# Design review: a helical minibinder against ribosomal protein uL6

The target is uL6, a protein of the large ribosomal subunit, from Colwellia psychrerythraea. The sequence used may represent a single domain.

Target sequence: MSRVAKAPVVVPAGVTITLSGQDITVKGPIGELSRTIHSDVVVSQEENNIITNIVADVKGAWAQAGTTRALINNMVEGVSKGFEKKLVLQGVGYRAKAAGKSLDLSLGFSHPIKHAIPEGITCETPSQTEVTLKGCDKHLVGQTAANIRAYRKPEPYKGKGVRYVDEYVRRKEAKKK

Starting binder, 79 residues: SYFEELQREMRELKREIEKYLKNDEKLKEEYEERYELVRKMIRYFRKNYKKMSEEEKRRRFESLLRMIRRMRRYVKAQA

Here is the predicted structure of the unmutated complex.
């Protein structure tokens, strides 16, 4: 029987794991993350490996163990390498400018948008139409990107709006013939 | 003490694994593996006990105790 959740998470050099009951703290060169582990999951460290298992064979326990293993793996990657998301603004006059802890957006509304950047996220604007979000917490980076995109989601015909750099948006071309 | 109670619960769990899972070698091996992981968690708790606040000691004890008792309940339900 395969127990995918039992596959160890390898802890690279420079990353320190602290297990405190159901609390895990992961420290690395880029930062530190902490999380409370689901009560149905057992987590233990053996040398440079993090091992997950279940407490009992209740419905959903192996799914929770798998989710926990994936979360721990993301925490390790986040504090060692970090995560990033890139957004692109498409539309005439659409502009973005990072200003320290905020992102200023012009998206064709009657007023400009000032989006507060959460603690732990670095926001950069390499150009007036590009936004890069970086951080240790994969979920926070993704959620921040989604929140910014939500101000003006890409419209399906002209593609105007805020999209992920790798997001496909169907466009209808204007008829020329 | 916390450790006396945890040790008692672990001894009972070990007896119950042998008693209730004796005819299901695969499931017995699974619970023996989980037992060993919890034993390592208790060893870590013992090693670091003096460094912990009274609230942290209580929280860790309660988490471990709940975990062991849940294992015992499911093992006994296999009877």

The site comprises short strands and their adjoining loops, roughly target Ile17 to Asp23, Ser39 to Glu46 and Ile51 to Val58. It mixes small hydrophobic side chains with polar and acidic ones.

All structures here are computed models, and every binding outcome is a prediction drawn from them, with nothing measured. Each design is made from the running best and compared with it. Mutations always refer to the binder.

## The binder's second and third helices

Design 1 combines L27Y and L37V in helix 2 with R60N and S63L in helix 3. The starting binder has no reliable placement on the target, so the old residues have no assignable contacts. The design scores below the start. Its placement is also uncertain, leaving the drop unexplained.

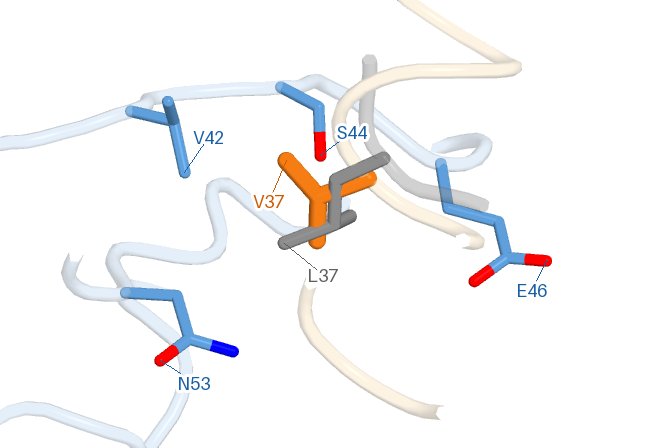
L37V near target Val42, Ser44, Glu46 and Asn53, with the old side chain gray, the new one orange and target residues blue. Only one of the repeated predictions is pictured each time, with dashes for its possible hydrogen bonds; the description keeps to bonds found in a majority of the models.

Design 2 makes L37S alone, exchanging a hydrophobic side chain with no established partner for a small polar one. It is predicted to bind worse. The model again fails to settle on a pose.

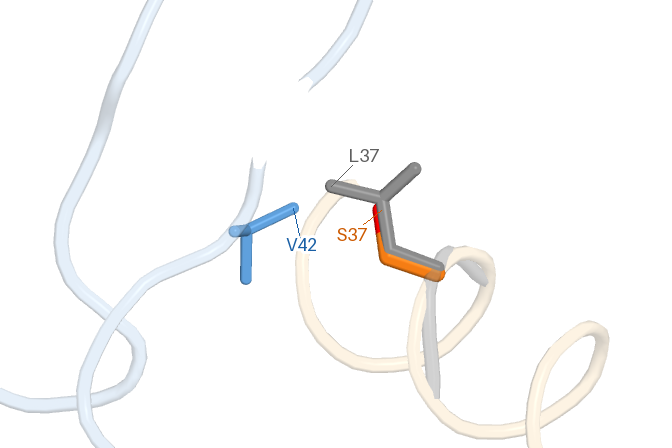
L37S beside target Val42, with the old binder laid onto the new pose.

In design 3, R34H replaces a long, positively charged side chain, also without known contacts, with a shorter ring. The mutation is predicted to diminish binding. There is no dependable interface to show why.

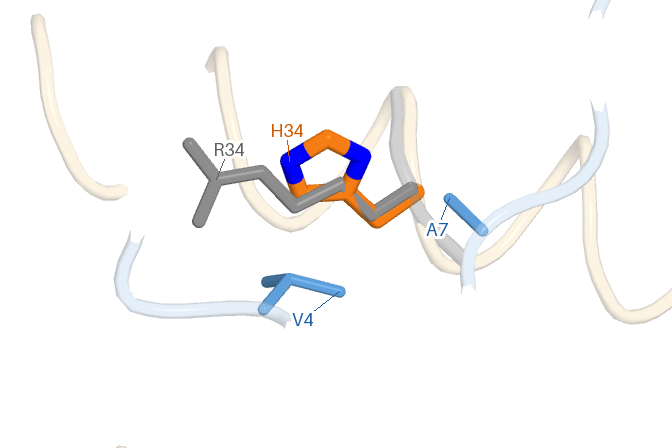
R34H near target Val4 and Ala7, with the old binder laid onto the new pose.

Design 4 changes four helix 3 residues whose partners are likewise unknown: R60N, M67F, M71R and Y74W. It scores below the start. Docking remains uncertain, and no single mutation can be blamed.

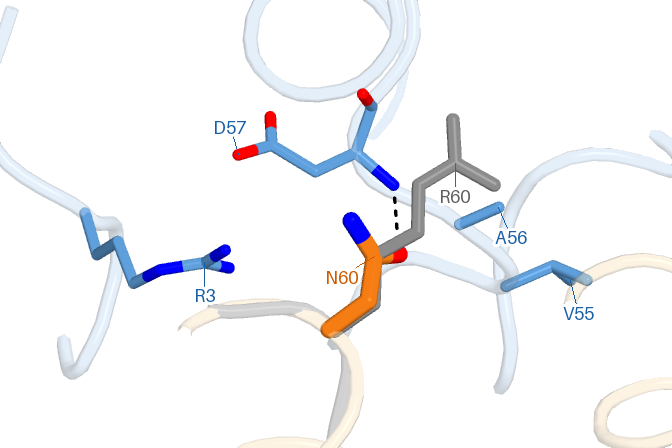
R60N with target Arg3, Val55, Ala56 and Asp57, the old binder superimposed on the new pose.

## Binder positions 44 and 63

Design 5 enlarges an aromatic residue in helix 2 with Y44W, where the tyrosine has no defined contact. It is predicted to bind far better and becomes the running best. A credible pose appears, with binder Trp44 resting against target Ser20 and Gly21. Glycine leaves the backbone exposed, and the broad indole ring probably suits that surface well enough to anchor the helix.

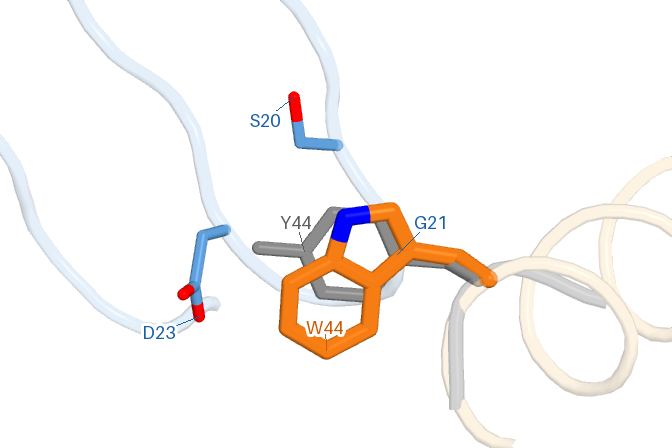
Y44W with target Ser20, Gly21 and Asp23, the old binder superimposed on the new pose.

Design 6 makes W44Q, putting a flexible amide in place of the ring that covers target Ser20 and Gly21. It scores below the running best. Binder Gln44 finds no lasting partner and the pose shifts. Binder Glu30 and Glu33 gain salt bridges to target Lys6, but binder Met41 leaves target Gly21 and binder Arg60 loses target Asp23. The ring seems to hold this end of the interface in position.

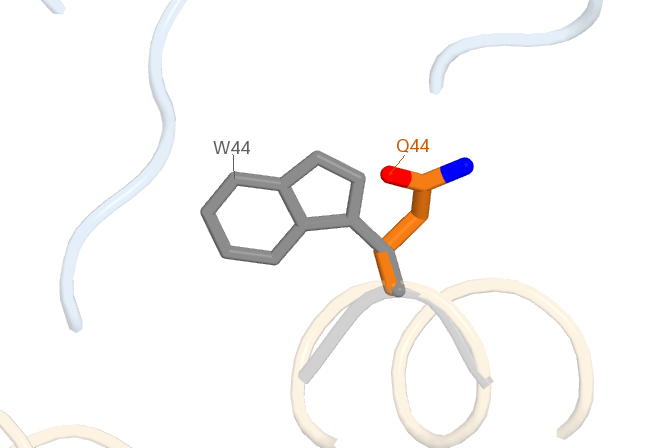
W44Q, with the old binder laid onto the new pose and no target residue close enough to draw.

In design 7, S63N alters a helix 3 serine that hydrogen-bonds to target Gln22. Predicted binding is essentially unchanged, and the Y44W design remains the running best. The asparagine leans against target Ser39 instead, so one modest contact apparently substitutes for another.

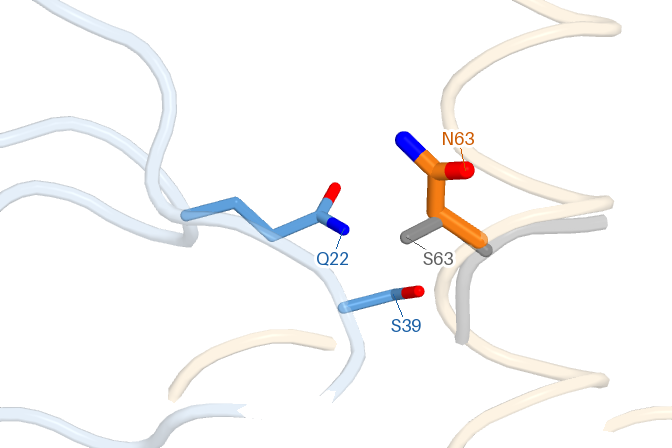
S63N with target Gln22 and Ser39.

## The middle of helix 2 and its neighbors

Design 8 pairs L37M with M41Q. Binder Leu37 lies against target Val42 and Ser44, while binder Met41 touches target Gly21. The pair is predicted to boost binding, and both mutations join Y44W in the running best.

Binder Met37 keeps the leucine's partners and extends to target Val43 and Asn53. Binder Gln41 stays against target Gly21 and adds hydrogen bonds to its backbone and to target Gln22. Elsewhere, binder Arg34 gains target Asn53, while binder Ser63, Arg66 and Met67 lose contacts at target Gln22 or Ser39. A flexible chain across the strands and an amide beside the loop both make chemical sense, but their contributions cannot be separated.

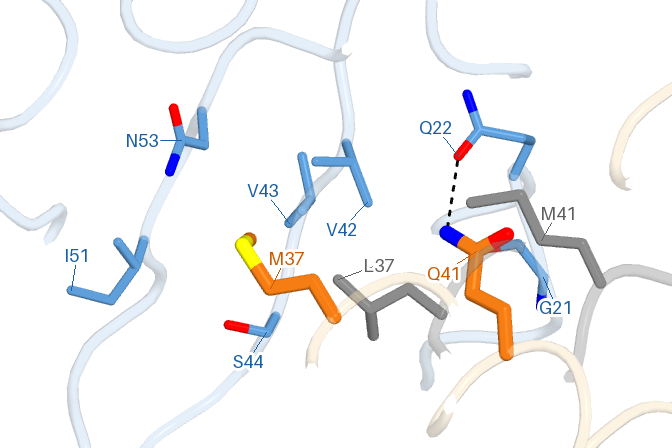
L37M and M41Q with target Gly21, Gln22, Val42, Val43, Ser44, Ile51 and Asn53.

Design 9 carries Y31V, R34E, M37A and R70H. Binder Tyr31 contacts target Ala56 and Asp57, and binder Met37 spans the strands. Binder Arg34 lies along target Asn53 and Ile54 and forms a salt bridge with Asp57, while binder Arg70 pairs with target Asp40. The design scores far below the running best. It has no trustworthy pose, plausibly because it sheds packing surface and puts a negative charge near target Asp57, though no mutation is isolated.

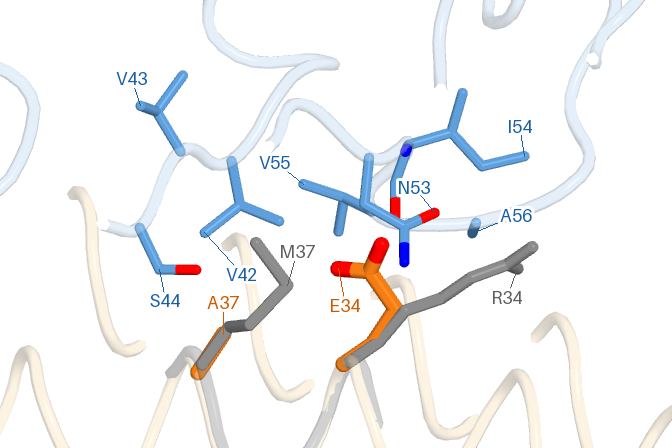
R34E and M37A with target Val42 to Ser44 and Asn53 to Ala56, the variant laid onto the earlier design's pose.

Design 10 combines R34K, Q41R, R60T and R70M. The binder's three arginines pair with target Asp57, Asp23 and Asp40, respectively, and its Gln41 bonds to the target's Gly21 loop. Predicted binding is far worse. The binder can no longer be placed with confidence. Lysine preserves the charge at position 34, but giving up the other salt bridges and the amide together may be too costly.

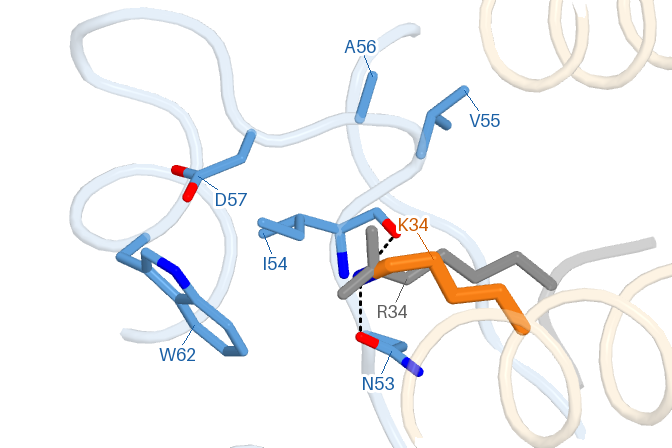
R34K with target Asn53 to Asp57 and Trp62.

Design 11 makes L27A and R34H. Binder Leu27 only grazes target Asp57, whereas binder Arg34 bonds to target Asn53, Asp57 and the Ile54 backbone. The pair is predicted to diminish binding sharply. The pose becomes unreliable. Losing arginine's reach and charge is the likelier cause, although L27A may contribute.

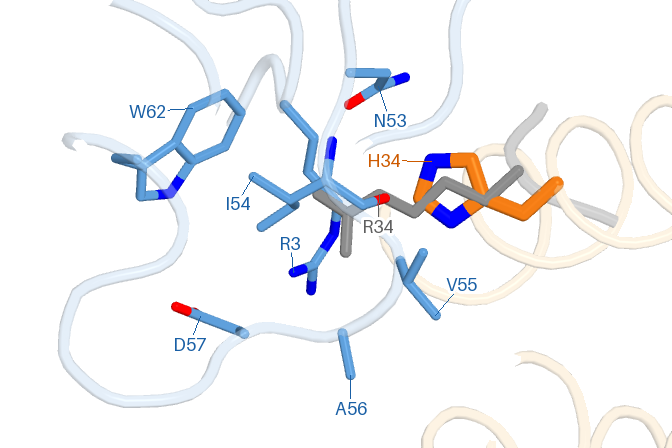
R34H with target Arg3, Asn53 to Asp57 and Trp62.

## The ends of helix 2 and the adjoining helices

Design 12 makes W44Q with Met37 and Gln41 now present, removing the ring from target Ser20 and Gly21. It scores far below the running best. Binder Gln44 has no stable contact, and binder Gln41 loses its packing against target Gly21 and its bond to Gln22. Binder Met37 gains target Ile51 and Thr52, and binder Lys40 pairs with target Glu46, but these gains apparently cannot replace the hold on the loop.

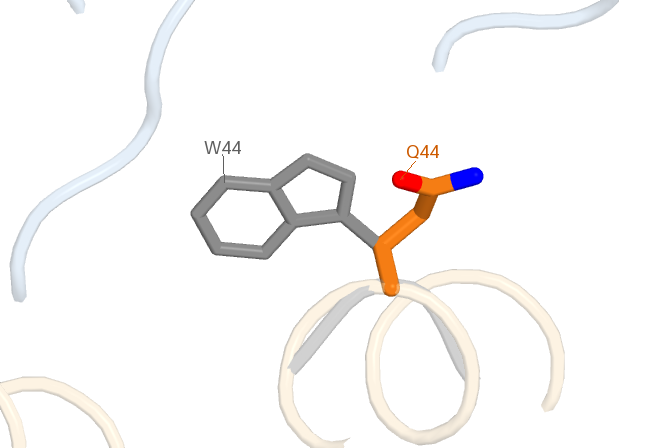
W44Q, with the old binder superimposed on the new pose and no target residue within drawing range.

Design 13 reverses a charge with E30K, at a glutamate that only brushes target Lys6. It is predicted to bind far worse. No convincing pose remains. Repulsion from target Lys6 is possible, but so faint a contact does not explain so large a drop.

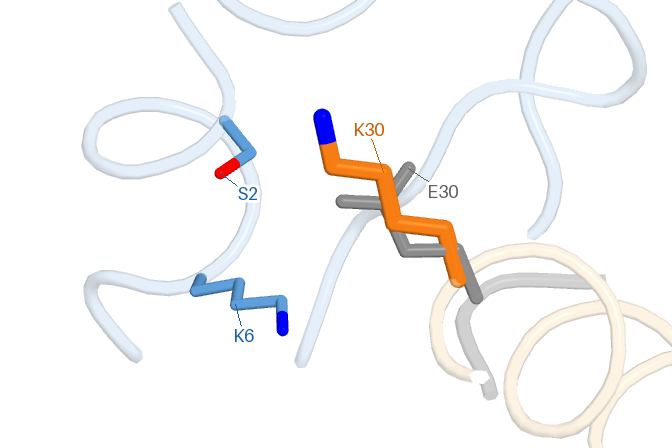
E30K with target Ser2 and Lys6.

Design 14 combines E12L, W44Q, K50G and L64M. Of the old residues, only binder Trp44 keeps steady contact, at target Ser20 and Gly21. The design scores far below the running best. Binder Met64 reaches target Gly21, but binder Gln44 merely skims target Leu19, and positions 12 and 50 still have no partner. The contacts gained by binder Met37 and Lys40 in design 12 recur, so the missing ring again seems poorly compensated.

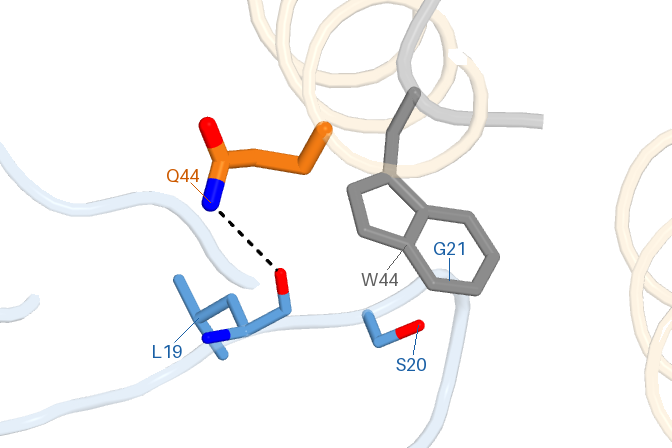
W44Q with target Leu19, Ser20 and Gly21.

In design 15, Y31A removes a ring that lies against target Ala56 and Asp57 and hydrogen-bonds to the latter's backbone and side chain. Predicted binding is much worse. The alanine makes no lasting contact, and binder Arg34 loses its salt bridge to target Asp57, although binder Tyr74 gains target Ala56. The tyrosine probably both grips this loop and helps position the arginine.

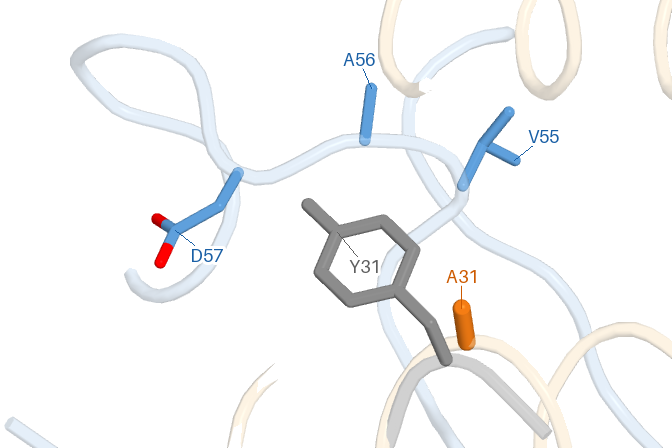
Y31A with target Val55, Ala56 and Asp57.

Design 16 brings together E30K, W44Q, L64M and M67L. Binder Glu30 grazes target Lys6, and binder Trp44 covers target Ser20 and Gly21. Binder Leu64 has no steady partner, while binder Met67 touches target Gln22 and Val55. The design is predicted to bind better, and all four mutations enter the running best.

Binder Lys30 forms a salt bridge with target Asp57, while binder Tyr31 gives up its hydrogen bonds there. Binder Gln44 now bonds to the backbone of target Ile17 and Leu19. Binder Met64 sits against target Ser20, and binder Leu67 against target Gly21 and Val55.

E30K and W44Q each score poorly alone, so their value depends on context. Helix 3 may now support the loop that the tryptophan covered, freeing glutamine to meet the strand. M67L is the only previously untried mutation, but no design isolates it.

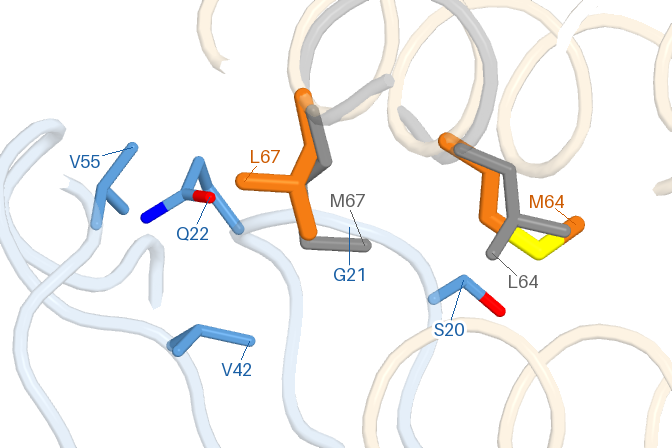
M67L and L64M with target Ser20, Gly21, Gln22, Val42 and Val55, the old binder laid onto the new pose.

Design 17 introduces E25P at a helix 2 position with no regular target contact. It scores about level with the running best and is not carried forward. The proline also stays clear of the target, and its location near the start of the helix may explain why it is tolerated.

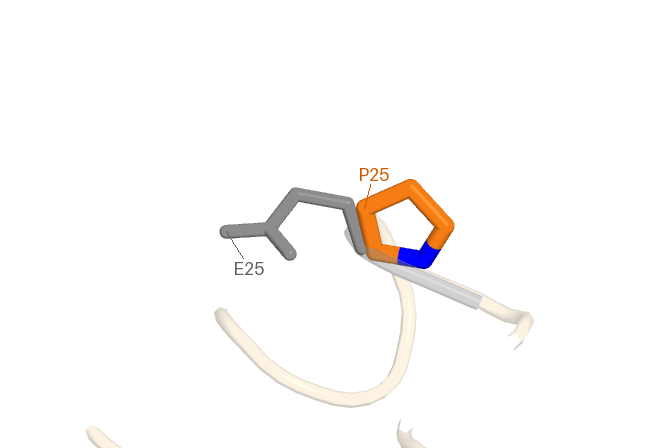
E25P, with no target residue near enough to draw.

## The whole interface

Design 16 is the best overall, carrying E30K, L37M, M41Q, Y44Q, L64M and M67L relative to the start. It is predicted to bind far better than the starting binder, with a confidently modelled interface.

Final sequence: SYFEELQREMRELKREIEKYLKNDEKLKEKYEERYEMVRKQIRQFRKNYKKMSEEEKRRRFESMLRLIRRMRRYVKAQA

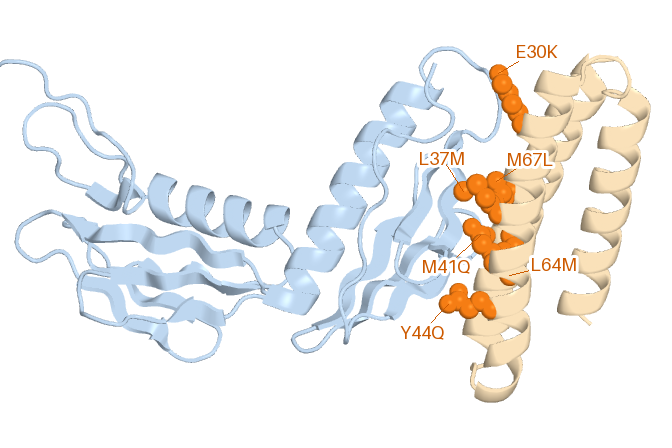
The final complex, with the target pale blue, the binder pale orange and side chains that differ from the start as orange spheres.

The predictions favor a binder that lays hydrophobic side chains across the target's strands and loops. Binder Met37 spans target Val42 to Ser44 and Ile51 to Asn53. From helix 3, binder Met64 meets target Ser20, binder Leu67 meets target Gly21 and Val55, binder Met71 meets target Val42, and binder Tyr74 covers target Val55, Ala56 and Val58.

Around this packing, the models favor long, positively charged residues facing acids: binder Lys30 and Arg34 at target Asp57, and binder Lys40 at target Glu46. Exposed target backbone suits hydrogen-bonding side chains, with binder Gln41 at target Gly21 and Val43, binder Gln44 at target Ile17 and Leu19, and binder Arg60, Ser63 and Arg70 around the Ser20 and Ser39 loops.

The predictions argue against shrinking binder position 37 or replacing Arg34, although that evidence comes from combined mutations or uncertain poses. Trimming Tyr31 is also risky, even though it has no steady contact in the final model. Above all, they discourage making E30K or W44Q alone. Without the accompanying changes, glutamate at position 30 and tryptophan at position 44 are the favored choices.